# Side-chain substitutions at the interface of an antibody Fv and a RelE/ParE family toxin

The target was a type II toxin-antitoxin system RelE/ParE family toxin from Brevundimonas: MSSKPIRQRPAAIDDHDAVVDYYLEQSGNGLATRFSAALKDAFERIGCNPGVGSRLVGDHCGLPGLRTWPVSGFPYLVCYFDTSDYIDVLRILHGARDLDALLADPPEGMDQA

The starting binder was an antibody Fv: VH: QVQLQESGPGLVKPSETLSLTCTVSGFDVGLYRKHWVRQAPGKGLEWLGVIYRDGSTYYNTPFTSRLTISVDTSKNQFSLKLSSVTAADTAVYYCARHYRGAIDHWGQGTLVTVSS VL: EIVLTQSPDFQSVTPKEKVTITCRASQSVENYLHWYQQKPDQSPKLLIKHATTLVSGIPSRFSGSGSGTDFTLTINSLEAEDAATYYCQQDYNTTATFGQGTKLEIK

Predicted structure:
Amino acid sequence: MSSKPIRQRPAAIDDHDAVVDYYLEQSGNGLATRFSAALKDAFERIGCNPGVGSRLVGDHCGLPGLRTWPVSGFPYLVCYFDTSDYIDVLRILHGARDLDALLADPPEGMDQA
Amino acid sequence: QVQLQESGPGLVKPSETLSLTCTVSGFDVGLYRKHWVRQAPGKGLEWLGVIYRDGSTYYNTPFTSRLTISVDTSKNQFSLKLSSVTAADTAVYYCARHYRGAIDHWGQGTLVTVSS
Amino acid sequence: EIVLTQSPDFQSVTPKEKVTITCRASQSVENYLHWYQQKPDQSPKLLIKHATTLVSGIPSRFSGSGSGTDFTLTINSLEAEDAATYYCQQDYNTTATFGQGTKLEIK
Repeated sequence: MSSKPIRQRPAAIDDHDAVVDYYLEQSGNGLATRFSAALKDAFERIGCNPGVGSRLVGDHCGLPGLRTWPVSGFPYLVCYFDTSDYIDVLRILHGARDLDALLADPPEGMDQA
Repeated sequence: QVQLQESGPGLVKPSETLSLTCTVSGFDVGLYRKHWVRQAPGKGLEWLGVIYRDGSTYYNTPFTSRLTISVDTSKNQFSLKLSSVTAADTAVYYCARHYRGAIDHWGQGTLVTVSS
Repeated sequence: EIVLTQSPDFQSVTPKEKVTITCRASQSVENYLHWYQQKPDQSPKLLIKHATTLVSGIPSRFSGSGSGTDFTLTINSLEAEDAATYYCQQDYNTTATFGQGTKLEIK
């Protein structure tokens, strides 16, 4: 199966690092490793089927085309746009805690569908 | 006690492949972003590339056709291969760890000389 | 590719002076700009991350400022041990670049 390439914005790369650092501090290598593996799986699923993510958050916060897809087994969502050439991953946010940040500061650039 | 140590041949012949290994201790190599950086004698730092936790690699543009970065989690090591070397590839090579937003630890560096 | 241009390339300085080194990016890197110190025959050492955040264990005479394209490293009262080469580095996207370096020597 062909898949669309994943490109992470700097904030998404930082989000990934911050979550891994959090799990390393709280529970050590095991949970951090499982999170990174689950995130990789989420990216693969999105790349193979870009339409899988919910548009509910994007429609609510006025960002048309924004999709979210869960990191399986963790309370985090991959926030992305499906562009013609690649998947534009904006953020990796805690579903209960971090959505306010996305709503407060709309993303810039070519990710505005 | 985070440590990184570069190892490999100090002398490489032109047109051959430069191969270096970074052995790390005090952290699990698979859980961090990891970089290779070099410095030609008397010159500045030149970023070569990065390998992410998921195995994704990104290389500085001049090196995309010659450079391979890989990781071996079972040995707690990551590696650099640079093919088709010339004298311009003579440099001190550093491996480095990325943690909490920046490169926070560097190896001591190893000089690789490309000469016949 | 994002090019970082440092100024000056070289500066001879007197102890206790205030020293300013600039780094200009060819396009915005937001705050993804970091500063390193490298003394002769040593590995680089991280001083400042994300433009302004002083790394734990680095003396408070070091500070960073700027965002977007224009960044500054300041050494408020230079010490003899600060003689070194200083590099800015950006990692805005998945790749990185270094500035060409600024060498500080003691008069």

Binder residues carry the prefix H: or L: for the heavy or light chain, and target residues carry none. Numbering is sequential along each chain. All structures and binding outcomes described here were computed, not measured.

The starting model placed the Fv against a largely helical, acidic face of the toxin. H:Arg33 and H:Arg53 formed salt bridges with Asp17, H:Arg100 formed one with Glu25, and H:Tyr99 lay against Asp21. In CDR-H1, H:Leu31 met Asn29, Ala32 and Thr33, while H:Tyr32 covered Leu24. L:Tyr32 and L:Tyr92 rested on Pro10, the former also hydrogen-bonding to Asp14.

## The basic residues facing Asp17 and Glu25

Round 1 combined H:Arg53→Tyr with L:Thr95→Pro, and the prediction marked the pair as affinity-reducing. The CDR-H2 arginine had touched Val20 while pairing with Asp17, whereas the CDR-L3 threonine had no stable contact. The variant could not be placed reliably on the target. Either the lost charge or proline's constraint on the loop may have been responsible.

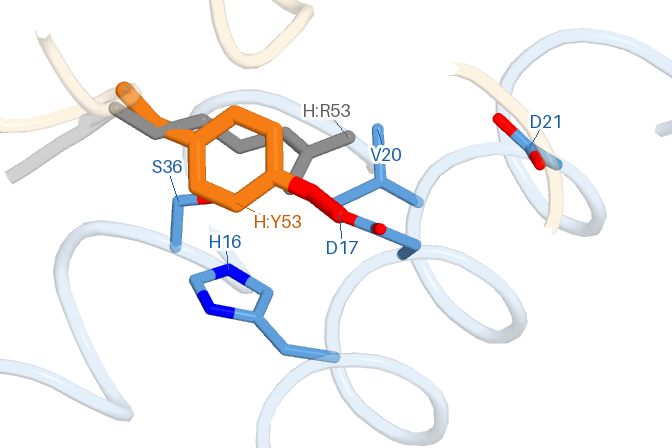
H:Arg53→Tyr is shown near Asp17, Val20 and Asp21, with the old side chain in gray, the new in orange and target residues in blue. The close-ups each come from a single predicted structure, whose polar contacts are dashed; a bond that most other predictions lack is treated as absent in the text.

In round 2, H:Leu31→Met with H:Arg33→Pro was likely a setback for predicted binding. These substitutions replaced the branched side chain beside Ala32 and Thr33 and removed a charged partner of Asp17. No dependable pose emerged. Proline might have distorted CDR-H1, but its effect could not be separated from that of methionine.

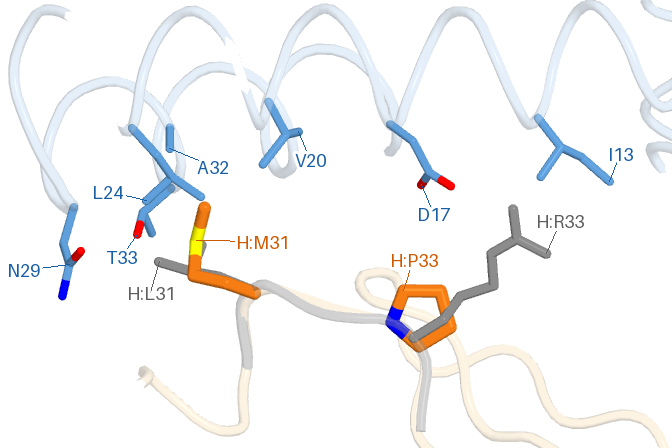
H:Leu31→Met and H:Arg33→Pro are overlaid on the earlier pose, near Asp17, Asn29, Ala32 and Thr33.

For round 3, the computed reading of H:Arg53→Asn with L:Tyr92→Asp was a probable loss in affinity. Asparagine could not retain the salt bridge to Asp17, and aspartate replaced the ring on Pro10 with a negative charge. Both plausibly made the binder less complementary to an acidic surface, although the complex was too uncertain to confirm this.

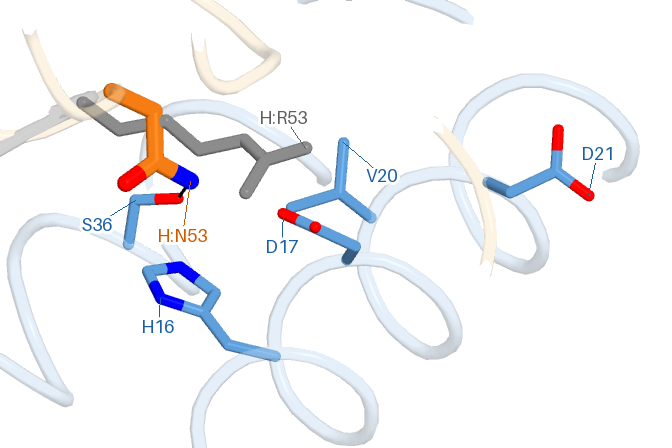
H:Arg53→Asn is shown with His16, Asp17, Val20 and Asp21.

Under H:Arg100→Lys and L:Tyr92→Ile, in round 4, predicted binding was better. In CDR-H3, lysine kept the salt bridge to Glu25, and a hydrogen bond from its backbone to Asp21 replaced arginine's packing there. Isoleucine only grazed Pro10, and L:Tyr32 lost its packing against Pro10 and Asp14. Meanwhile, H:Leu31 reached Leu24 and H:Arg33 gained a salt bridge to Asp14. The heavy-chain gains may have outweighed the light-chain losses, though neither substitution could be credited alone. Both were carried forward in the running best.

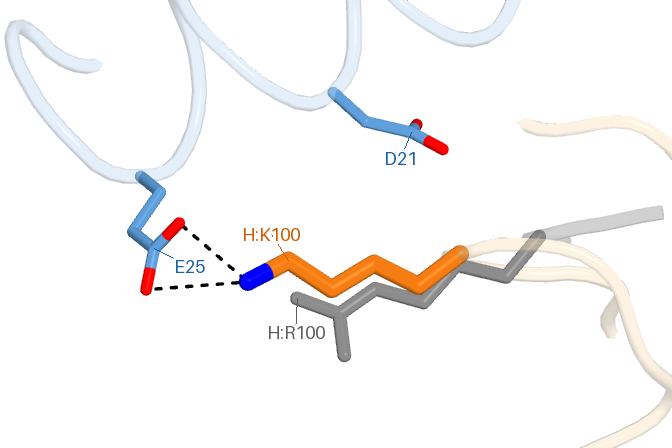
H:Arg100→Lys is shown with Asp21 and Glu25.

## CDR-H1 and CDR-H2 along the helical face

Modelled with the target, the round 5 variant, H:Leu31→Tyr with H:Arg33→Lys, seemed a far weaker binder. Leucine had fitted against Leu24 and Asn29, and arginine had bridged Asp14 and Asp17. The variant had no trustworthy pose. Tyrosine may have been too bulky, and lysine, despite its charge, lacks the broad guanidinium group that readily spans neighbouring carboxylates.

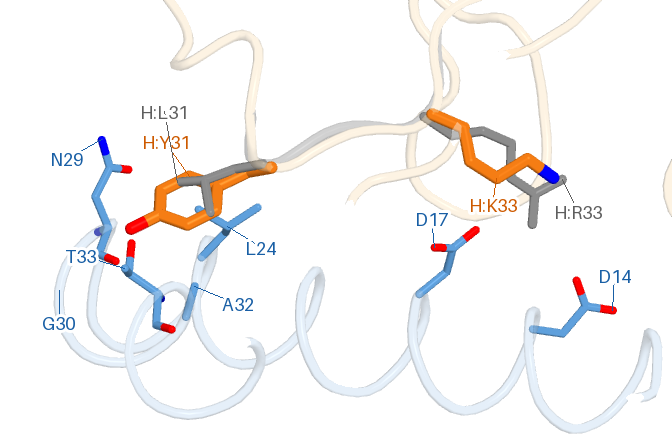
H:Leu31→Tyr and H:Arg33→Lys are overlaid on the earlier pose, near Asp14, Asp17, Leu24 and Asn29.

Introduced in round 6, H:Arg53→Trp and H:Asp54→Asn were a large setback for predicted binding. In the running best, H:Arg53 lay across His16, Asp17 and Val20 and paired with Asp17 and Asp21, while H:Asp54 hydrogen-bonded to Gln8. Disturbing these adjacent polar attachments together may have unsettled CDR-H2, but the new contacts could not be assigned with confidence.

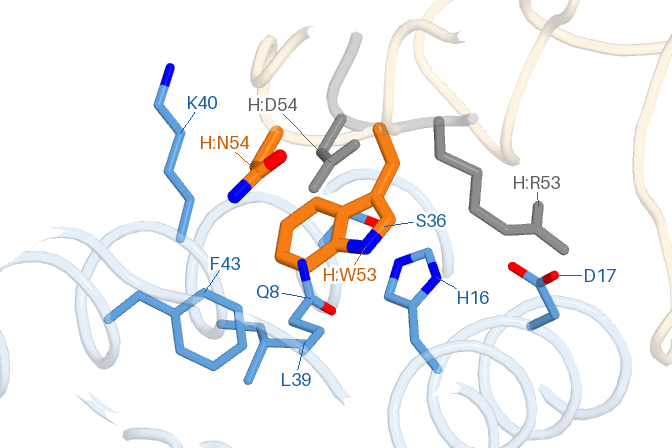
H:Arg53→Trp and H:Asp54→Asn are shown with Gln8, His16, Asp17 and Phe43.

Round 7 tested H:Arg53→Trp alone, and it was computed to be affinity-reducing. The indole gave up arginine's salt bridges and settled against His16, Ser36, Leu39, Lys40 and Phe43. The binder shifted, bringing H:Tyr32 onto Asp17 and Val20 and H:Arg33 onto Ile13. H:Leu31 and H:Tyr32 both left Leu24, and the leucine also left Asn29. In this background, the new packing apparently did not repay those losses.

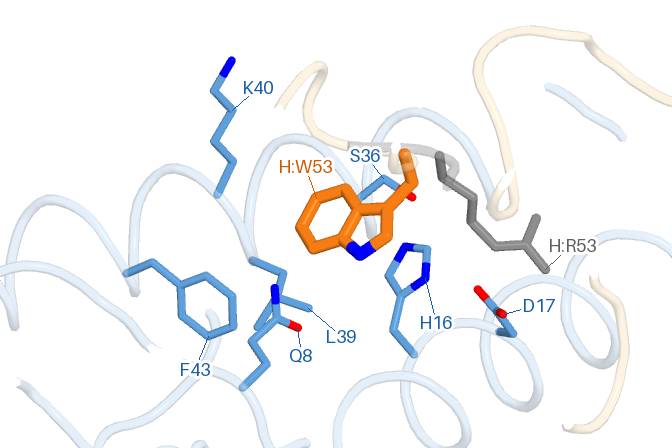
H:Arg53→Trp is shown with His16, Ser36, Leu39, Lys40 and Phe43.

In round 8, H:Tyr32→Phe with L:Thr94→Met was likely a step back in modelled binding. Phenylalanine retained the contact with Leu24, and methionine packed against Ile13, where threonine had only brushed Pro10 and Ile13. These contacts did not explain the decline.

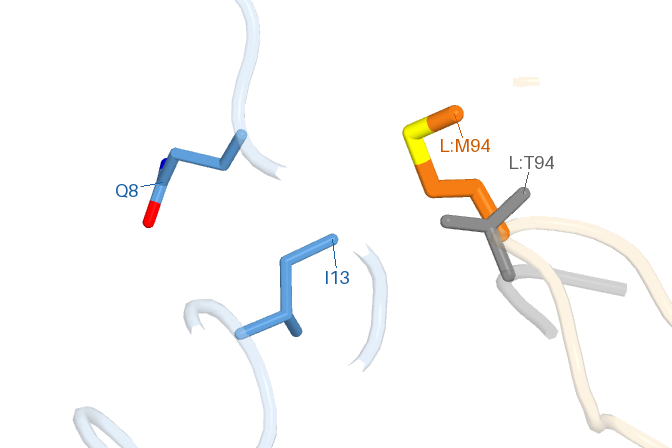
L:Thr94→Met is shown with Gln8 and Ile13.

For round 9, the computed reading of H:Tyr58→Arg was a probable large gain in affinity. The CDR-H2 tyrosine had scarcely reached Ile13, and arginine made no persistent contact, although L:Thr94 now packed against Ile13. Longer-range attraction to the acidic face was possible, but direct contacts offered little explanation for so large a change. The variant became the running best.

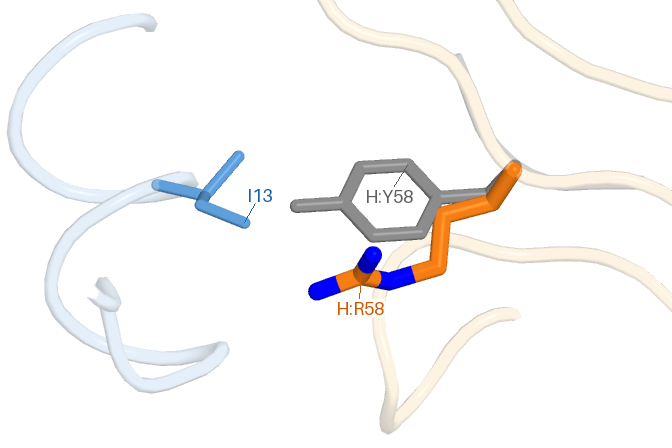
H:Tyr58→Arg is shown with Ile13.

Under H:Leu31→Val and H:Lys100→His, in round 10, predicted binding was far worse. Leucine had spanned Leu24, Asn29, Ala32 and Thr33, and lysine had engaged Asp21 and Glu25. No reliable arrangement was found for the variant. Valine has less reach, and histidine is mostly uncharged at neutral pH, so both packing and the Glu25 salt bridge may have suffered.

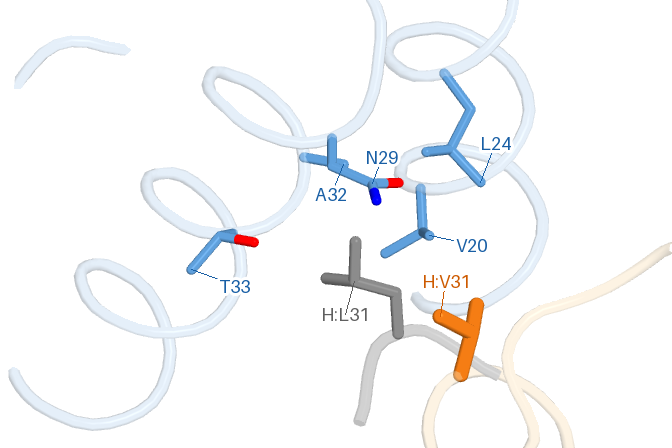
H:Leu31→Val is shown with Val20, Leu24, Asn29, Ala32 and Thr33.

Modelled in the complex, the round 11 variant, H:Tyr32→Phe with H:Arg33→Ser, seemed a stronger binder. Serine surrendered the salt bridges to Asp14 and Asp17 and only skimmed Ile13, while position H:32 lost its hold on Leu24. The binder moved so that H:Phe27 took over Leu24 and H:Leu31 gained Val20 and left Asn29. H:Arg53 acquired a hydrogen bond to His16 but lost its packing on Asp17 and its bond to that residue's backbone.

The H:Arg33 salt bridges were therefore dispensable here, perhaps because a smaller residue allowed a different seating. Phenylalanine had also appeared in the unfavorable round 8 pair, but neither substitution was tested alone. Both entered the running best.

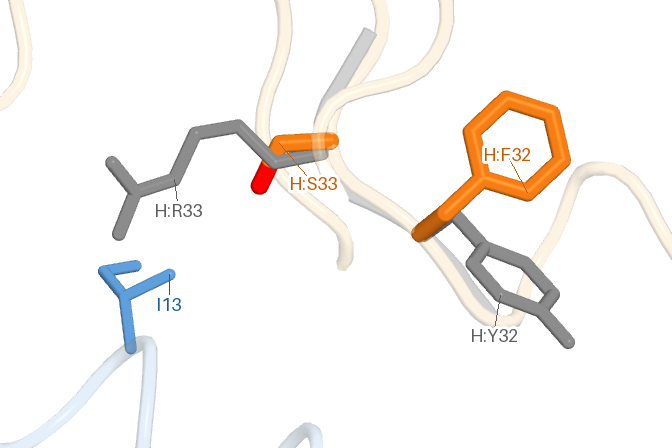
H:Arg33→Ser and H:Tyr32→Phe are shown with Ile13, the old binder overlaid on the new pose.

## The margins of the interface

Introduced in round 12, H:Ala102→Val was a large setback for predicted binding. Neither residue made steady contact from this CDR-H3 position. However, H:Tyr99 exchanged its hydrogen bond to the Asp21 backbone for packing on that residue, and H:Asp28 lost its bond to Asn29. The β-branched valine probably acted indirectly, by altering how the loop sat.

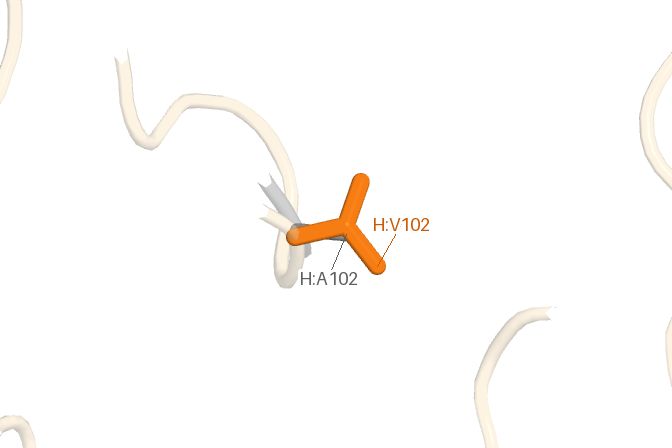
H:Ala102→Val is shown, with no target residue close enough to be drawn.

Round 13 paired H:Ser33→Gly with L:Tyr32→His, which the prediction marked as strongly affinity-reducing. Serine had made only glancing contact with Ile13, while the CDR-L1 tyrosine had covered Pro10. The variant's placement was uncertain. Glycine may have loosened CDR-H1, and the smaller, more polar histidine may have suited the proline ring less well.

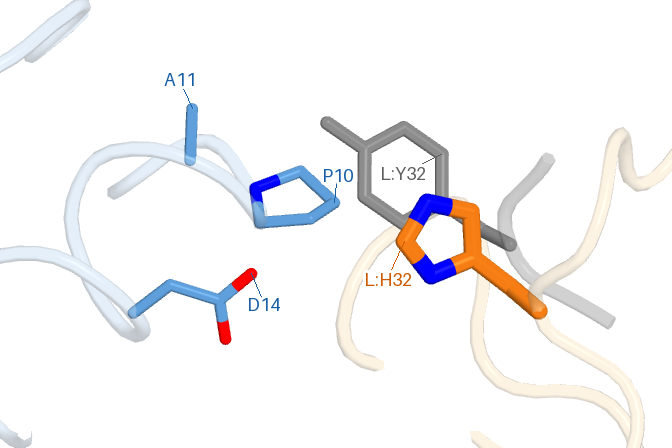
L:Tyr32→His is shown with Pro10, Ala11 and Asp14.

In round 14, H:Asp28→Ser was likely a wash for predicted binding. Serine dropped the hydrogen bond to Asn29 and found no replacement. That bond thus appeared to contribute little, which also made its loss an unlikely cause of the round 12 result. The running best kept aspartate.

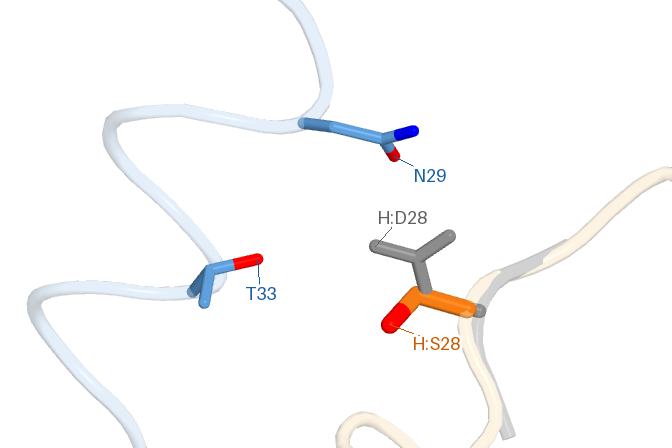
H:Asp28→Ser is shown with Asn29 and Thr33.

## CDR-H2 and the surface around Gln8 and His16

For round 15, the computed reading of H:Arg53→Trp with the reversion H:Arg58→Tyr was a probable gain in affinity. H:Arg53 had paired with Asp17 and hydrogen-bonded to His16 and the Ile13 backbone. Tryptophan instead hydrogen-bonded to Gln8 and lay against Gln8, His16, Leu39, Lys40 and Phe43, a setting suited to a broad nonpolar ring bearing a hydrogen-bond donor. H:Arg58 had come to lie near the like-charged Arg7, whereas neutral tyrosine lightly touched Ile6 and Arg7. Elsewhere, H:Asp54 bonded to Gln8, H:Lys100 packed against Asp17, and H:Tyr99 traded packing on Val20 for Asp21.

Both substitutions were retained, and either the new packing or relief of repulsion could have contributed. This variant differed from that of round 7 only by H:Phe32 and H:Ser33, suggesting that the altered CDR-H1 helped accommodate tryptophan.

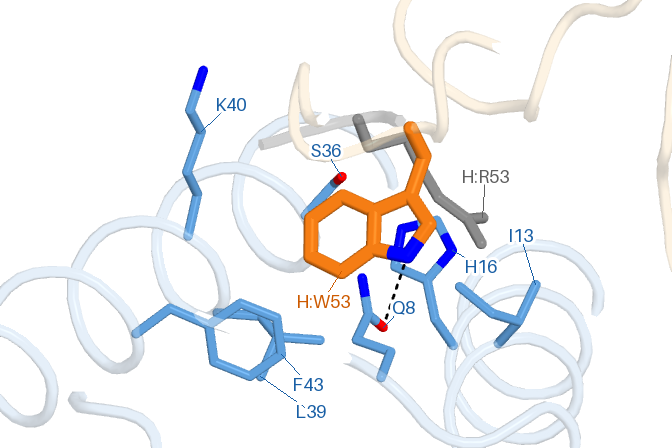
H:Arg53→Trp is shown with Gln8, His16, Leu39, Lys40 and Phe43.

## The interface as a whole

The round 15 variant was the best design overall: VH: QVQLQESGPGLVKPSETLSLTCTVSGFDVGLFSKHWVRQAPGKGLEWLGVIYWDGSTYYNTPFTSRLTISVDTSKNQFSLKLSSVTAADTAVYYCARHYKGAIDHWGQGTLVTVSS VL: EIVLTQSPDFQSVTPKEKVTITCRASQSVENYLHWYQQKPDQSPKLLIKHATTLVSGIPSRFSGSGSGTDFTLTINSLEAEDAATYYCQQDINTTATFGQGTKLEIK

It differed from the start by H:Tyr32→Phe, H:Arg33→Ser, H:Arg53→Trp, H:Arg100→Lys and L:Tyr92→Ile. Its predicted binding was far better, and its interface was modelled with confidence.

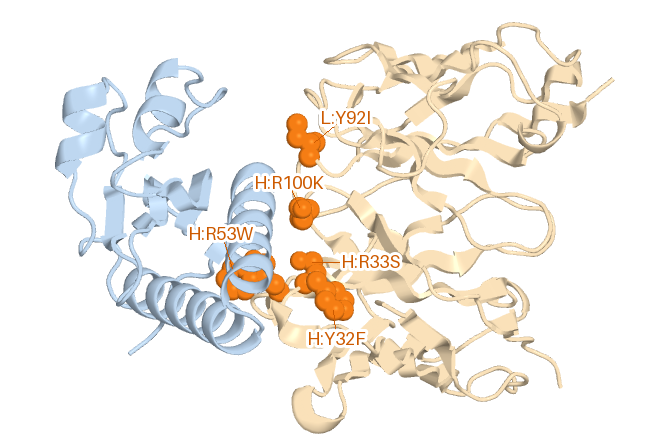
The whole final complex is shown with the target in pale blue, the binder in pale orange and side chains that differ from the start as orange spheres.

The predictions favored polar partners for the target's aspartates, flanked by nonpolar packing. In the final model, H:Tyr99 and H:Lys100 engaged Asp17 and Asp21, with the lysine's salt bridge now directed at Asp21, while L:His50 and the H:Gly101 backbone bonded to Asp14. Around them, H:Phe27 covered Leu24, H:Leu31 met Val20 and Ala32, H:Tyr52 met Ile13, and L:Tyr32 rested on Pro10. Tryptophan at H:53 was favored for the Leu39 and Phe43 surface when accompanied by phenylalanine at H:32 and a small serine at H:33, with H:Asp54 beside it bonding to Gln8.

The clearest thing to avoid was added bulk at H:102, where the predictions strongly preferred alanine to valine. They also disfavored replacing H:Leu31 or L:Tyr32, placing histidine at H:100, and introducing proline at H:33 or L:95, although all of that evidence came from paired substitutions. Position H:28 tolerated serine. Positive charge was not uniformly favored despite the acidic site, as arginines at H:33, H:53 and H:58 each belonged to a running best and were later replaced in designs predicted to bind better.